# A nanobody against a PilZ domain-containing protein from Myxococcota

Target sequence: MSEDTGAAATSTDPTASSWHLAWSRGGFARFVKVSDTALTLSSTVPSPPGSRIDATFVDAPQLGFRVKIHASRRQPDGTFVLEGRPIDLTREVRAHALALMAAPPPAAG

Starting nanobody, numbered sequentially along the chain: DVQLQESGGGLVQAGGSLRLSCAASGSINLGQFAGWWRQAPGKEREFVARILGSSDTGLADSVKGRFTISIDSAENTLALQMNRLKPEDTAVYYCFALWGGRYWGQGTQVTVSS

Predicted structure:
Amino acid sequence: MSEDTGAAATSTDPTASSWHLAWSRGGFARFVKVSDTALTLSSTVPSPPGSRIDATFVDAPQLGFRVKIHASRRQPDGTFVLEGRPIDLTREVRAHALALMAAPPPAAG
Amino acid sequence: DVQLQESGGGLVQAGGSLRLSCAASGSINLGQFAGWWRQAPGKEREFVARILGSSDTGLADSVKGRFTISIDSAENTLALQMNRLKPEDTAVYYCFALWGGRYWGQGTQVTVSS
């Protein structure tokens, strides 16, 4: 299982990370696609369909949310694409997620 | 039970150094997501330094080159070495860890006099 190691040409913003989220039970993720009702995430760990998992924002650990997972697909690079629905999404949490999606990502890695 | 306990704060002259320490109860794994945030009077709590997965370190731009974050696995402690301190580093510093839940310490005051 590979984590992002901060490859060359990464962002110089010290709060920027290749990961947006930390799972409470281990592993990390970043947003791939966010809508009002659905999330697609790139995750270092799988999660079984039907499971509910807790995420914490790496850059704002006072904020978090739960995701109900309905699909988990292994990728060639050893990461997992997770599809799910956010649960208990406050206005503040949603705004933070959208801001992260709008920011330029660090270099791929 | 105390889950995270900070120590090492105090008063120091500008240009000086301090080392903050955060002792975690044995039930908390510091290797998932641990770090330091700070809060100056009248301001929001802001990021200082973190370690993700025991190896992915990140530092705020304002402290890069001056601060170093580390974990001592034997003592289950998170440390923040602060060098070349400036008055703008004055704040309450909070230890954070994520392991099954989100844990914050009570904070330790750092005051840097000019």
């Amino acid at each position: 299982m590979s984590e992002d190691t901060g490859a060359a040409a990464t962002s110089t913003d010290p709060t920027a990370s290749s990961w947006h989220l930390a799972w409470s039970r281990g592993g990390f993720a970043r947003f791939v696609k966010v809508s009002d009702t659905a999330l697609t995430l790139s995750s270092t760990v799988p999660s079984p369909p039907g499971s509910r998992i807790d995420a914490t924002f790496v850059d704002a650990p006072q904020l978090g949310f739960r995701v109900k997972i309905h699909a988990s697909r292994r990728q060639p690079d050893g990461t997992f694409v997770l599809e799910g629905r956010p649960i208990d999404l406050t206005r503040e949490v949603r705004a933070h997620a959208l801001a992260l999606m709008a920011a330029p990502p660090p270099a791929a890695g | 039970d105390v889950q995270l306990q900070e120590s090492g704060g105090g008063l120091v002259q500008a240009g000086g150094s301090l080392r903050l320490s955060c002792a975690a109860s044995g039930s908390i794994n510091l290797g998932q997501f641990a770090g330091w945030w700070r809060q100056a009077p009248g301001k929001e709590r802001e990021f200082v330094a973190r370690i993700l997965g025991s190896s992915d370190t990140g530092l705020a731009d304002s402290v890069k080159g001056r601060f170093t974050i580390s974990i001592d696995s034997a003592e289950n402690t998170l440390a923040l070495q602060m060098n070349r301190l400036k008055p703008e580093d004055t704040a309450v510093y909070y230890c954070f860890a994520l392991w099954g839940g989100r844990y914050w310490g009570q904070g330790t005051q750092v005051t840097v006099s000019s």

All structures and binding effects described here are computed rather than measured, and they may be mistaken.

## CDR2 and neighbouring positions

The first variant carried S55->N, at a CDR2 serine with no consistent target contact. Predicted affinity was higher, and this became the best design so far. The asparagine made no lasting contact either, so the contacts did not explain the gain.

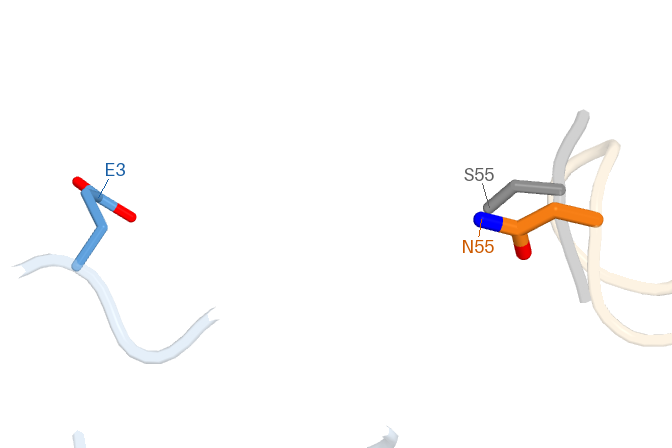
S55->N with target E3, showing the old side chain in gray, the new one in orange and the target in blue. Each close-up shows one of several predicted models, with close polar atoms joined by dashes; a bond that most other predictions lack is treated as absent in the text.

R50->L replaced a CDR2 arginine that grazed target A16, S17 and V58. The result was a large predicted loss. Leucine only brushed V58, the pose shifted, and binder Q32 lost its hydrogen bond to the backbone of target W23, although binder R102 gained packing against target T56. The arginine may have helped position the nanobody despite its light contacts.

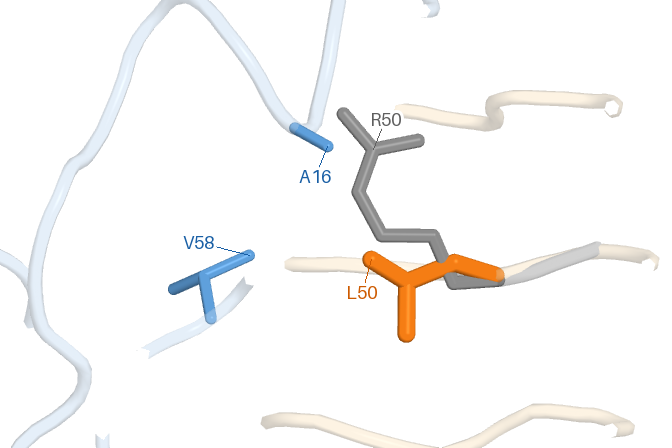
R50->L with target A16 and V58.

The next variant combined F33->Y/G53->R/F96->I. Binder F33 in CDR1 lay against target A22, V58 and P61, G53 in CDR2 skimmed F28, and F96 in CDR3 rested on P61. Predicted affinity was much lower. In a shifted pose, Y33 kept only V58, while R53 reached F28 and I96 stayed on P61. Binder W37 and F47 picked up target S11, T12 and P14, but binder L98 lost A22 and S24, and W104 lost P61. Disturbed hydrophobic packing was a plausible cause, though no single replacement could be blamed.

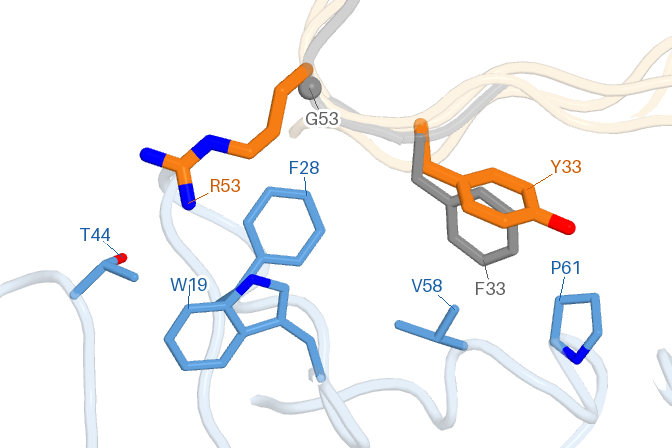
F33->Y and G53->R with target W19, F28, T44, V58 and P61.

F96->Q exchanged the aromatic ring resting on target P61 for a polar amide. It was predicted to be very harmful, and the complex could not be modelled reliably. Proline rings stack well against aromatic faces, and glutamine probably could not supply an equivalent surface.

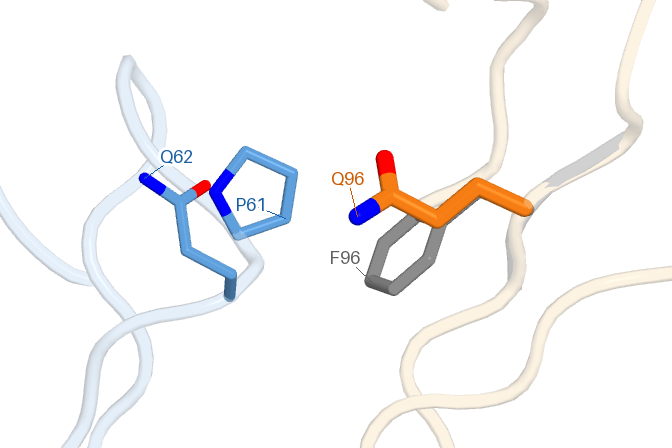
F96->Q with target P61 and Q62.

G53->L added a side chain where the binder's glycine just reached target F28. This gave a predicted loss. Leucine did settle against F28, and binder F47 met target P14, but the pose moved and binder R102 traded its hydrogen bond to target T56 for simple packing. The new contacts apparently did not make up for the displacement.

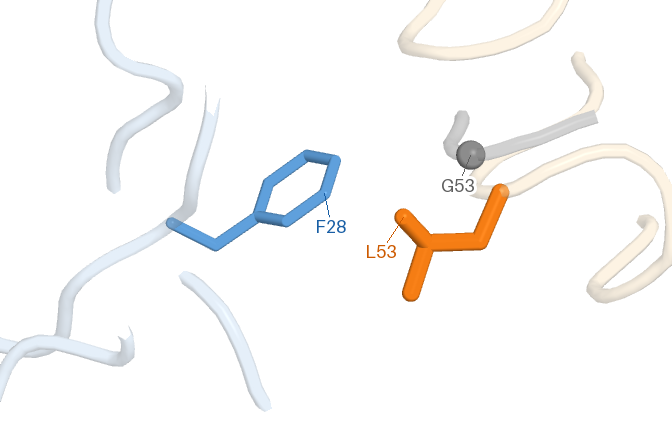
G53->L with target F28.

## CDR1 and the target's W23–F28 segment

Binder Q32 hydrogen-bonded to the backbone of target W23 and G27 and lay against G26 and F28. With Q32->R, predicted affinity was far lower, and no dependable binding arrangement emerged. A long, charged side chain that can only donate hydrogen bonds may have been a poor match for this stretch of backbone.

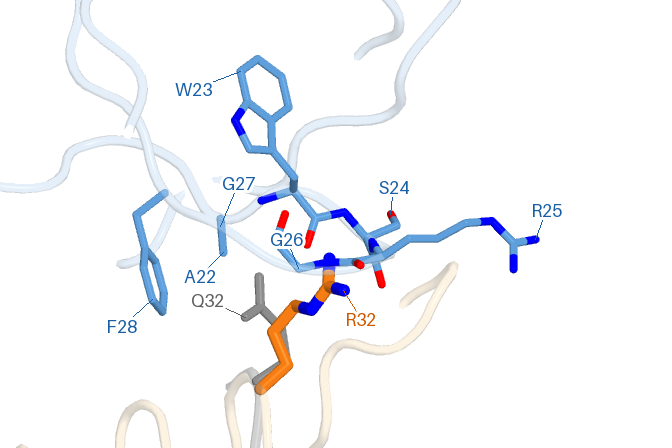
Q32->R with target A22 through F28.

Q32->N shortened the same backbone-bonding glutamine by one methylene. A predicted gain followed, and the replacement was kept. Asparagine retained the hydrogen bonds to target W23 and G27 and the contact with G26. It gave up F28, while binder W99 now touched G26. The shorter amide probably made the same bonds with less flexibility to lose.

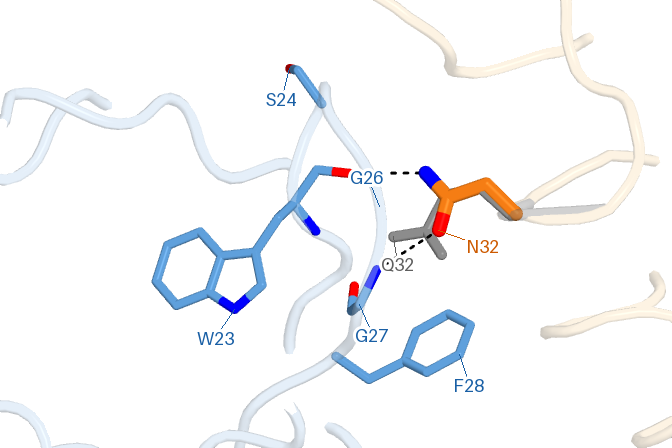
Q32->N with target W23, S24, G26, G27 and F28.

## Across the CDR loops

N29->S/G58->K/G100->R altered each of the binder's loops. N29 had no persistent contact, G58 grazed target T15, and G100 formed a main-chain hydrogen bond with the backbone of target S24. The combination was predicted to be helpful and became the best design so far. Neither S29 nor K58 held a contact. R100 preserved the main-chain bond but placed its positive charge near target R25, and in the shifted pose binder W99 left G26. These contacts offered no clear reason for the gain, and the credit could not be divided among the replacements.

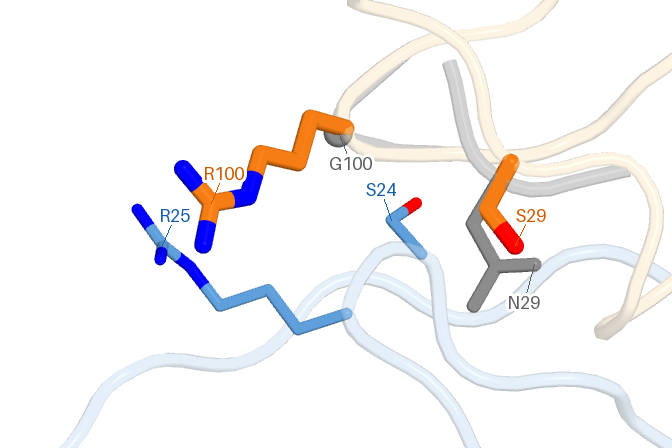
G100->R and N29->S with target S24 and R25.

R102->D reversed the charge of the CDR3 residue that hydrogen-bonded to target T56. It brought a large predicted loss, leaving the binder's placement uncertain. Aspartate was probably too short to reach the threonine, and its carboxylate could not donate hydrogen bonds as arginine did.

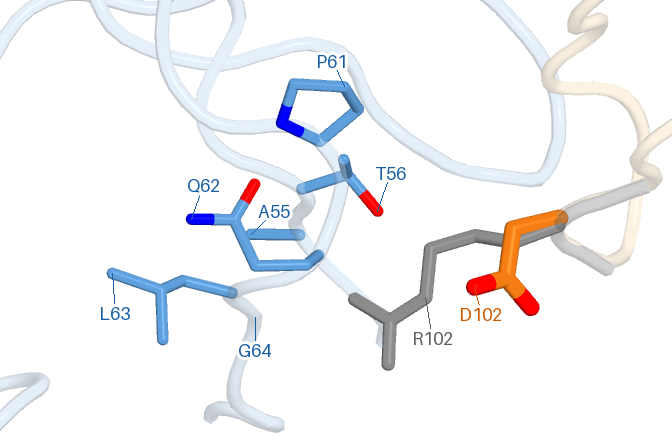
R102->D with target A55, T56 and P61 through G64.

In F33->L/L98->G/R100->Y, the outgoing binder residues were F33, against target A22, V58 and P61; L98, against A22, S24 and T56; and R100, bonded through its backbone to S24. Predicted affinity was much lower, and no trustworthy complex was obtained. Shrinking both F33 and L98 may have hollowed out the interface, but the replacements were not tested separately.

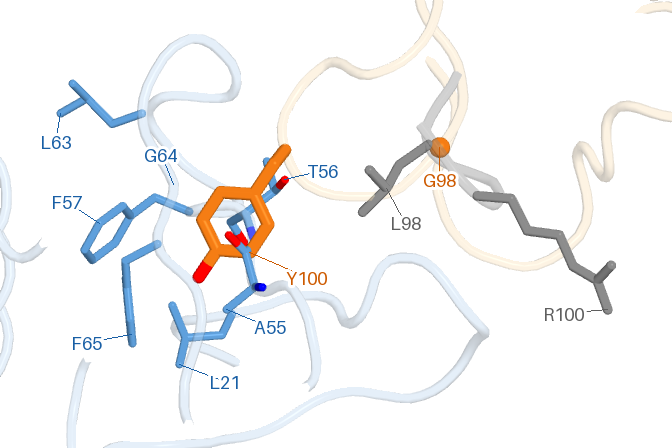
R100->Y and L98->G with target residues including L21, A55, T56 and F57.

L52->V trimmed the CDR2 leucine that bridged target F28 and V58. This was predicted to be very harmful, and the binding geometry became unreliable. Valine is also hydrophobic, but it is shorter and branches next to the backbone, so it likely could not span the same patch.

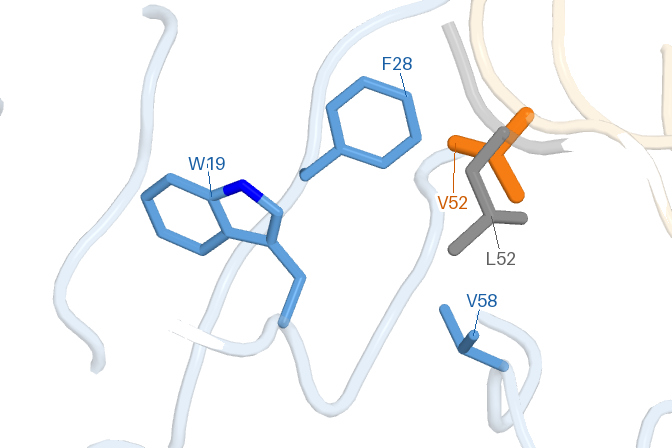
L52->V with target W19, F28 and V58.

R102->Y put an aromatic ring in place of the arginine bonded to target T56. Again there was a large predicted loss, with no well-defined complex. Since both aspartate and tyrosine fared poorly, the position seemed to need arginine's flexible reach, its positive charge, or both.

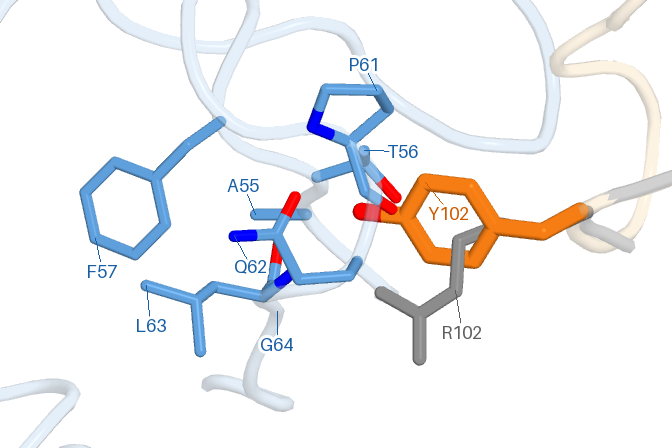
R102->Y with target A55 through F57 and P61 through G64.

L98->M changed the CDR3 leucine nestled against target A22, S24 and T56. Predicted affinity was far lower. Methionine kept S24 and T56 and added W23 and A55, but lost A22, while binder L52 gained target W19. The added contacts did not account for the loss; perhaps the compact, branched leucine fitted better than a flexible chain.

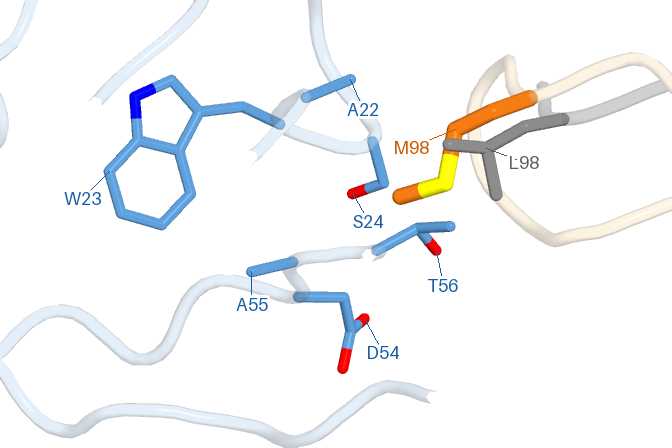
L98->M with target A22, W23, S24, D54, A55 and T56.

G53->P made the binder's backbone rigid where glycine skimmed target F28. The predicted loss was large, and the nanobody could not be placed with confidence. Together with the earlier leucine result, this suggested that CDR2 relied on glycine's small size or conformational freedom.

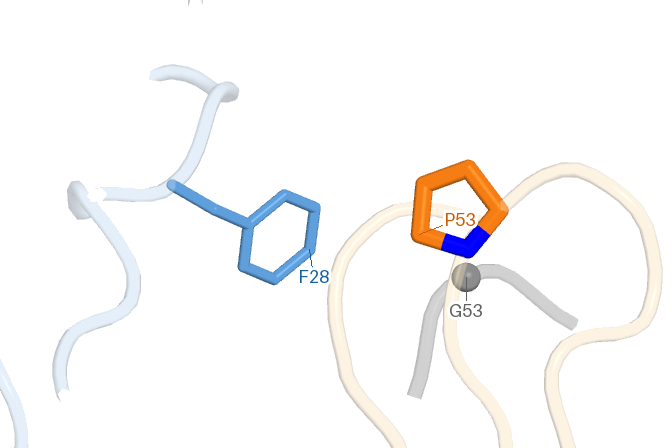
G53->P with target F28.

N32->D/R50->Y/G53->L replaced the binder's asparagine, bonded to the backbone of target W23 and G27, along with the arginine brushing V58 and the glycine brushing F28. The set was predicted to be very harmful and yielded no reliable structure of the complex. G53->L had already been unfavorable alone. Aspartate's lack of a side-chain hydrogen-bond donor may have added to the loss, but its effect and the tyrosine's were not isolated.

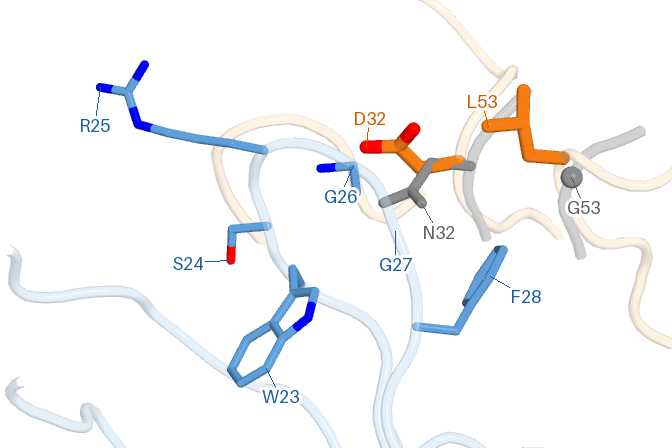
N32->D and G53->L with target W23 through F28.

F96->R introduced a charge where the binder's phenylalanine lay on target P61. Predicted affinity was much lower, and the binding mode was left unresolved. As with glutamine, a polar side chain seemed to be a poor substitute for the ring against this nonpolar surface.

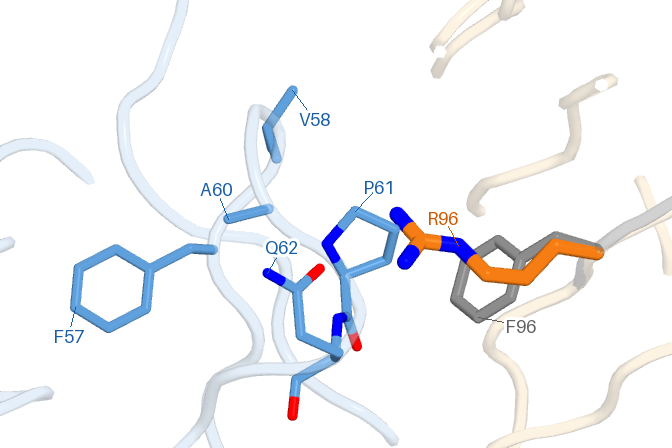
F96->R with target F57, V58, A60, P61 and Q62.

N32->Y/G53->T/D56->G changed the binder's asparagine bonded to target W23 and G27, the glycine beside F28, and a CDR2 aspartate that lightly touched W19. It produced a large predicted loss. Y32 kept the hydrogen bonds and lay against W23, G26 and F28, while T53 and G56 made no lasting contact. The pose shifted, and binder F33 came away from target P61. That separation may have outweighed the tyrosine's added packing, though the responsible replacement remained unknown.

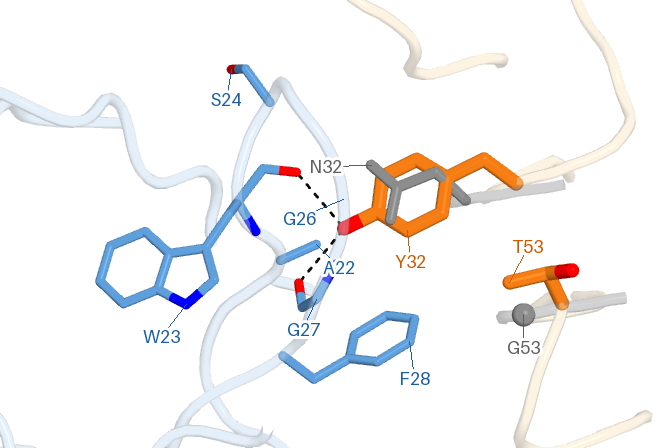
N32->Y and G53->T with target A22, W23, S24, G26, G27 and F28.

## What this target wants from a binder

The best design overall carried N29->S/Q32->N/S55->N/G58->K/G100->R. Its predicted affinity was much higher than that of the starting nanobody, and its interface was modelled with confidence.

Final sequence: DVQLQESGGGLVQAGGSLRLSCAASGSISLGNFAGWWRQAPGKEREFVARILGSNDTKLADSVKGRFTISIDSAENTLALQMNRLKPEDTAVYYCFALWRGRYWGQGTQVTVSS

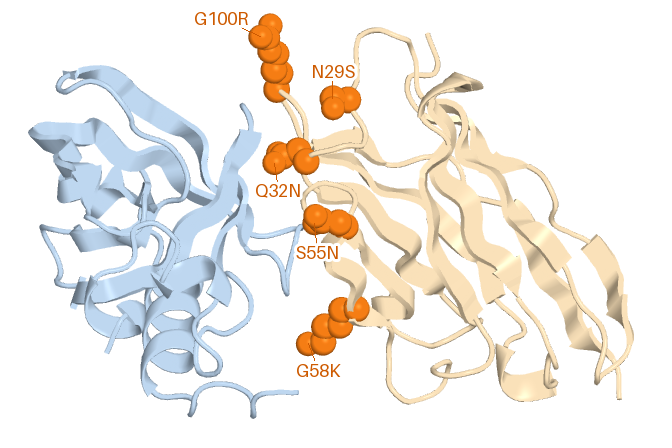
The final complex, with the target in pale blue, the binder in pale orange and the side chains that differ from the start as orange spheres.

The predictions favored an aromatic cluster around target P61, formed by binder F33, W37, F96 and W104. F96 tolerated neither glutamine nor arginine, whereas F33 was changed only in combinations and the tryptophans were never varied. Leucine was preferred at binder 52, across target F28 and V58, and at 98, against A22, S24 and T56. Even conservative hydrophobic replacements at those positions gave large predicted losses.

For the polar contacts, the predictions favored a short, neutral amide at binder 32, facing the backbone of target W23 and G27, and arginine at 102, reaching T56. The main-chain bond from binder 100 to target S24 was present with either glycine or arginine, and the neighbouring binder W99 ended up against target R25.

The changes to avoid, by these predictions, were polar side chains at 96, bulk or rigidity in place of G53, and replacing R50, despite its faint contact. Extra contacts alone did not signal higher predicted affinity: the favored variants all preserved the existing backbone hydrogen bonds and the aromatic cluster on target P61.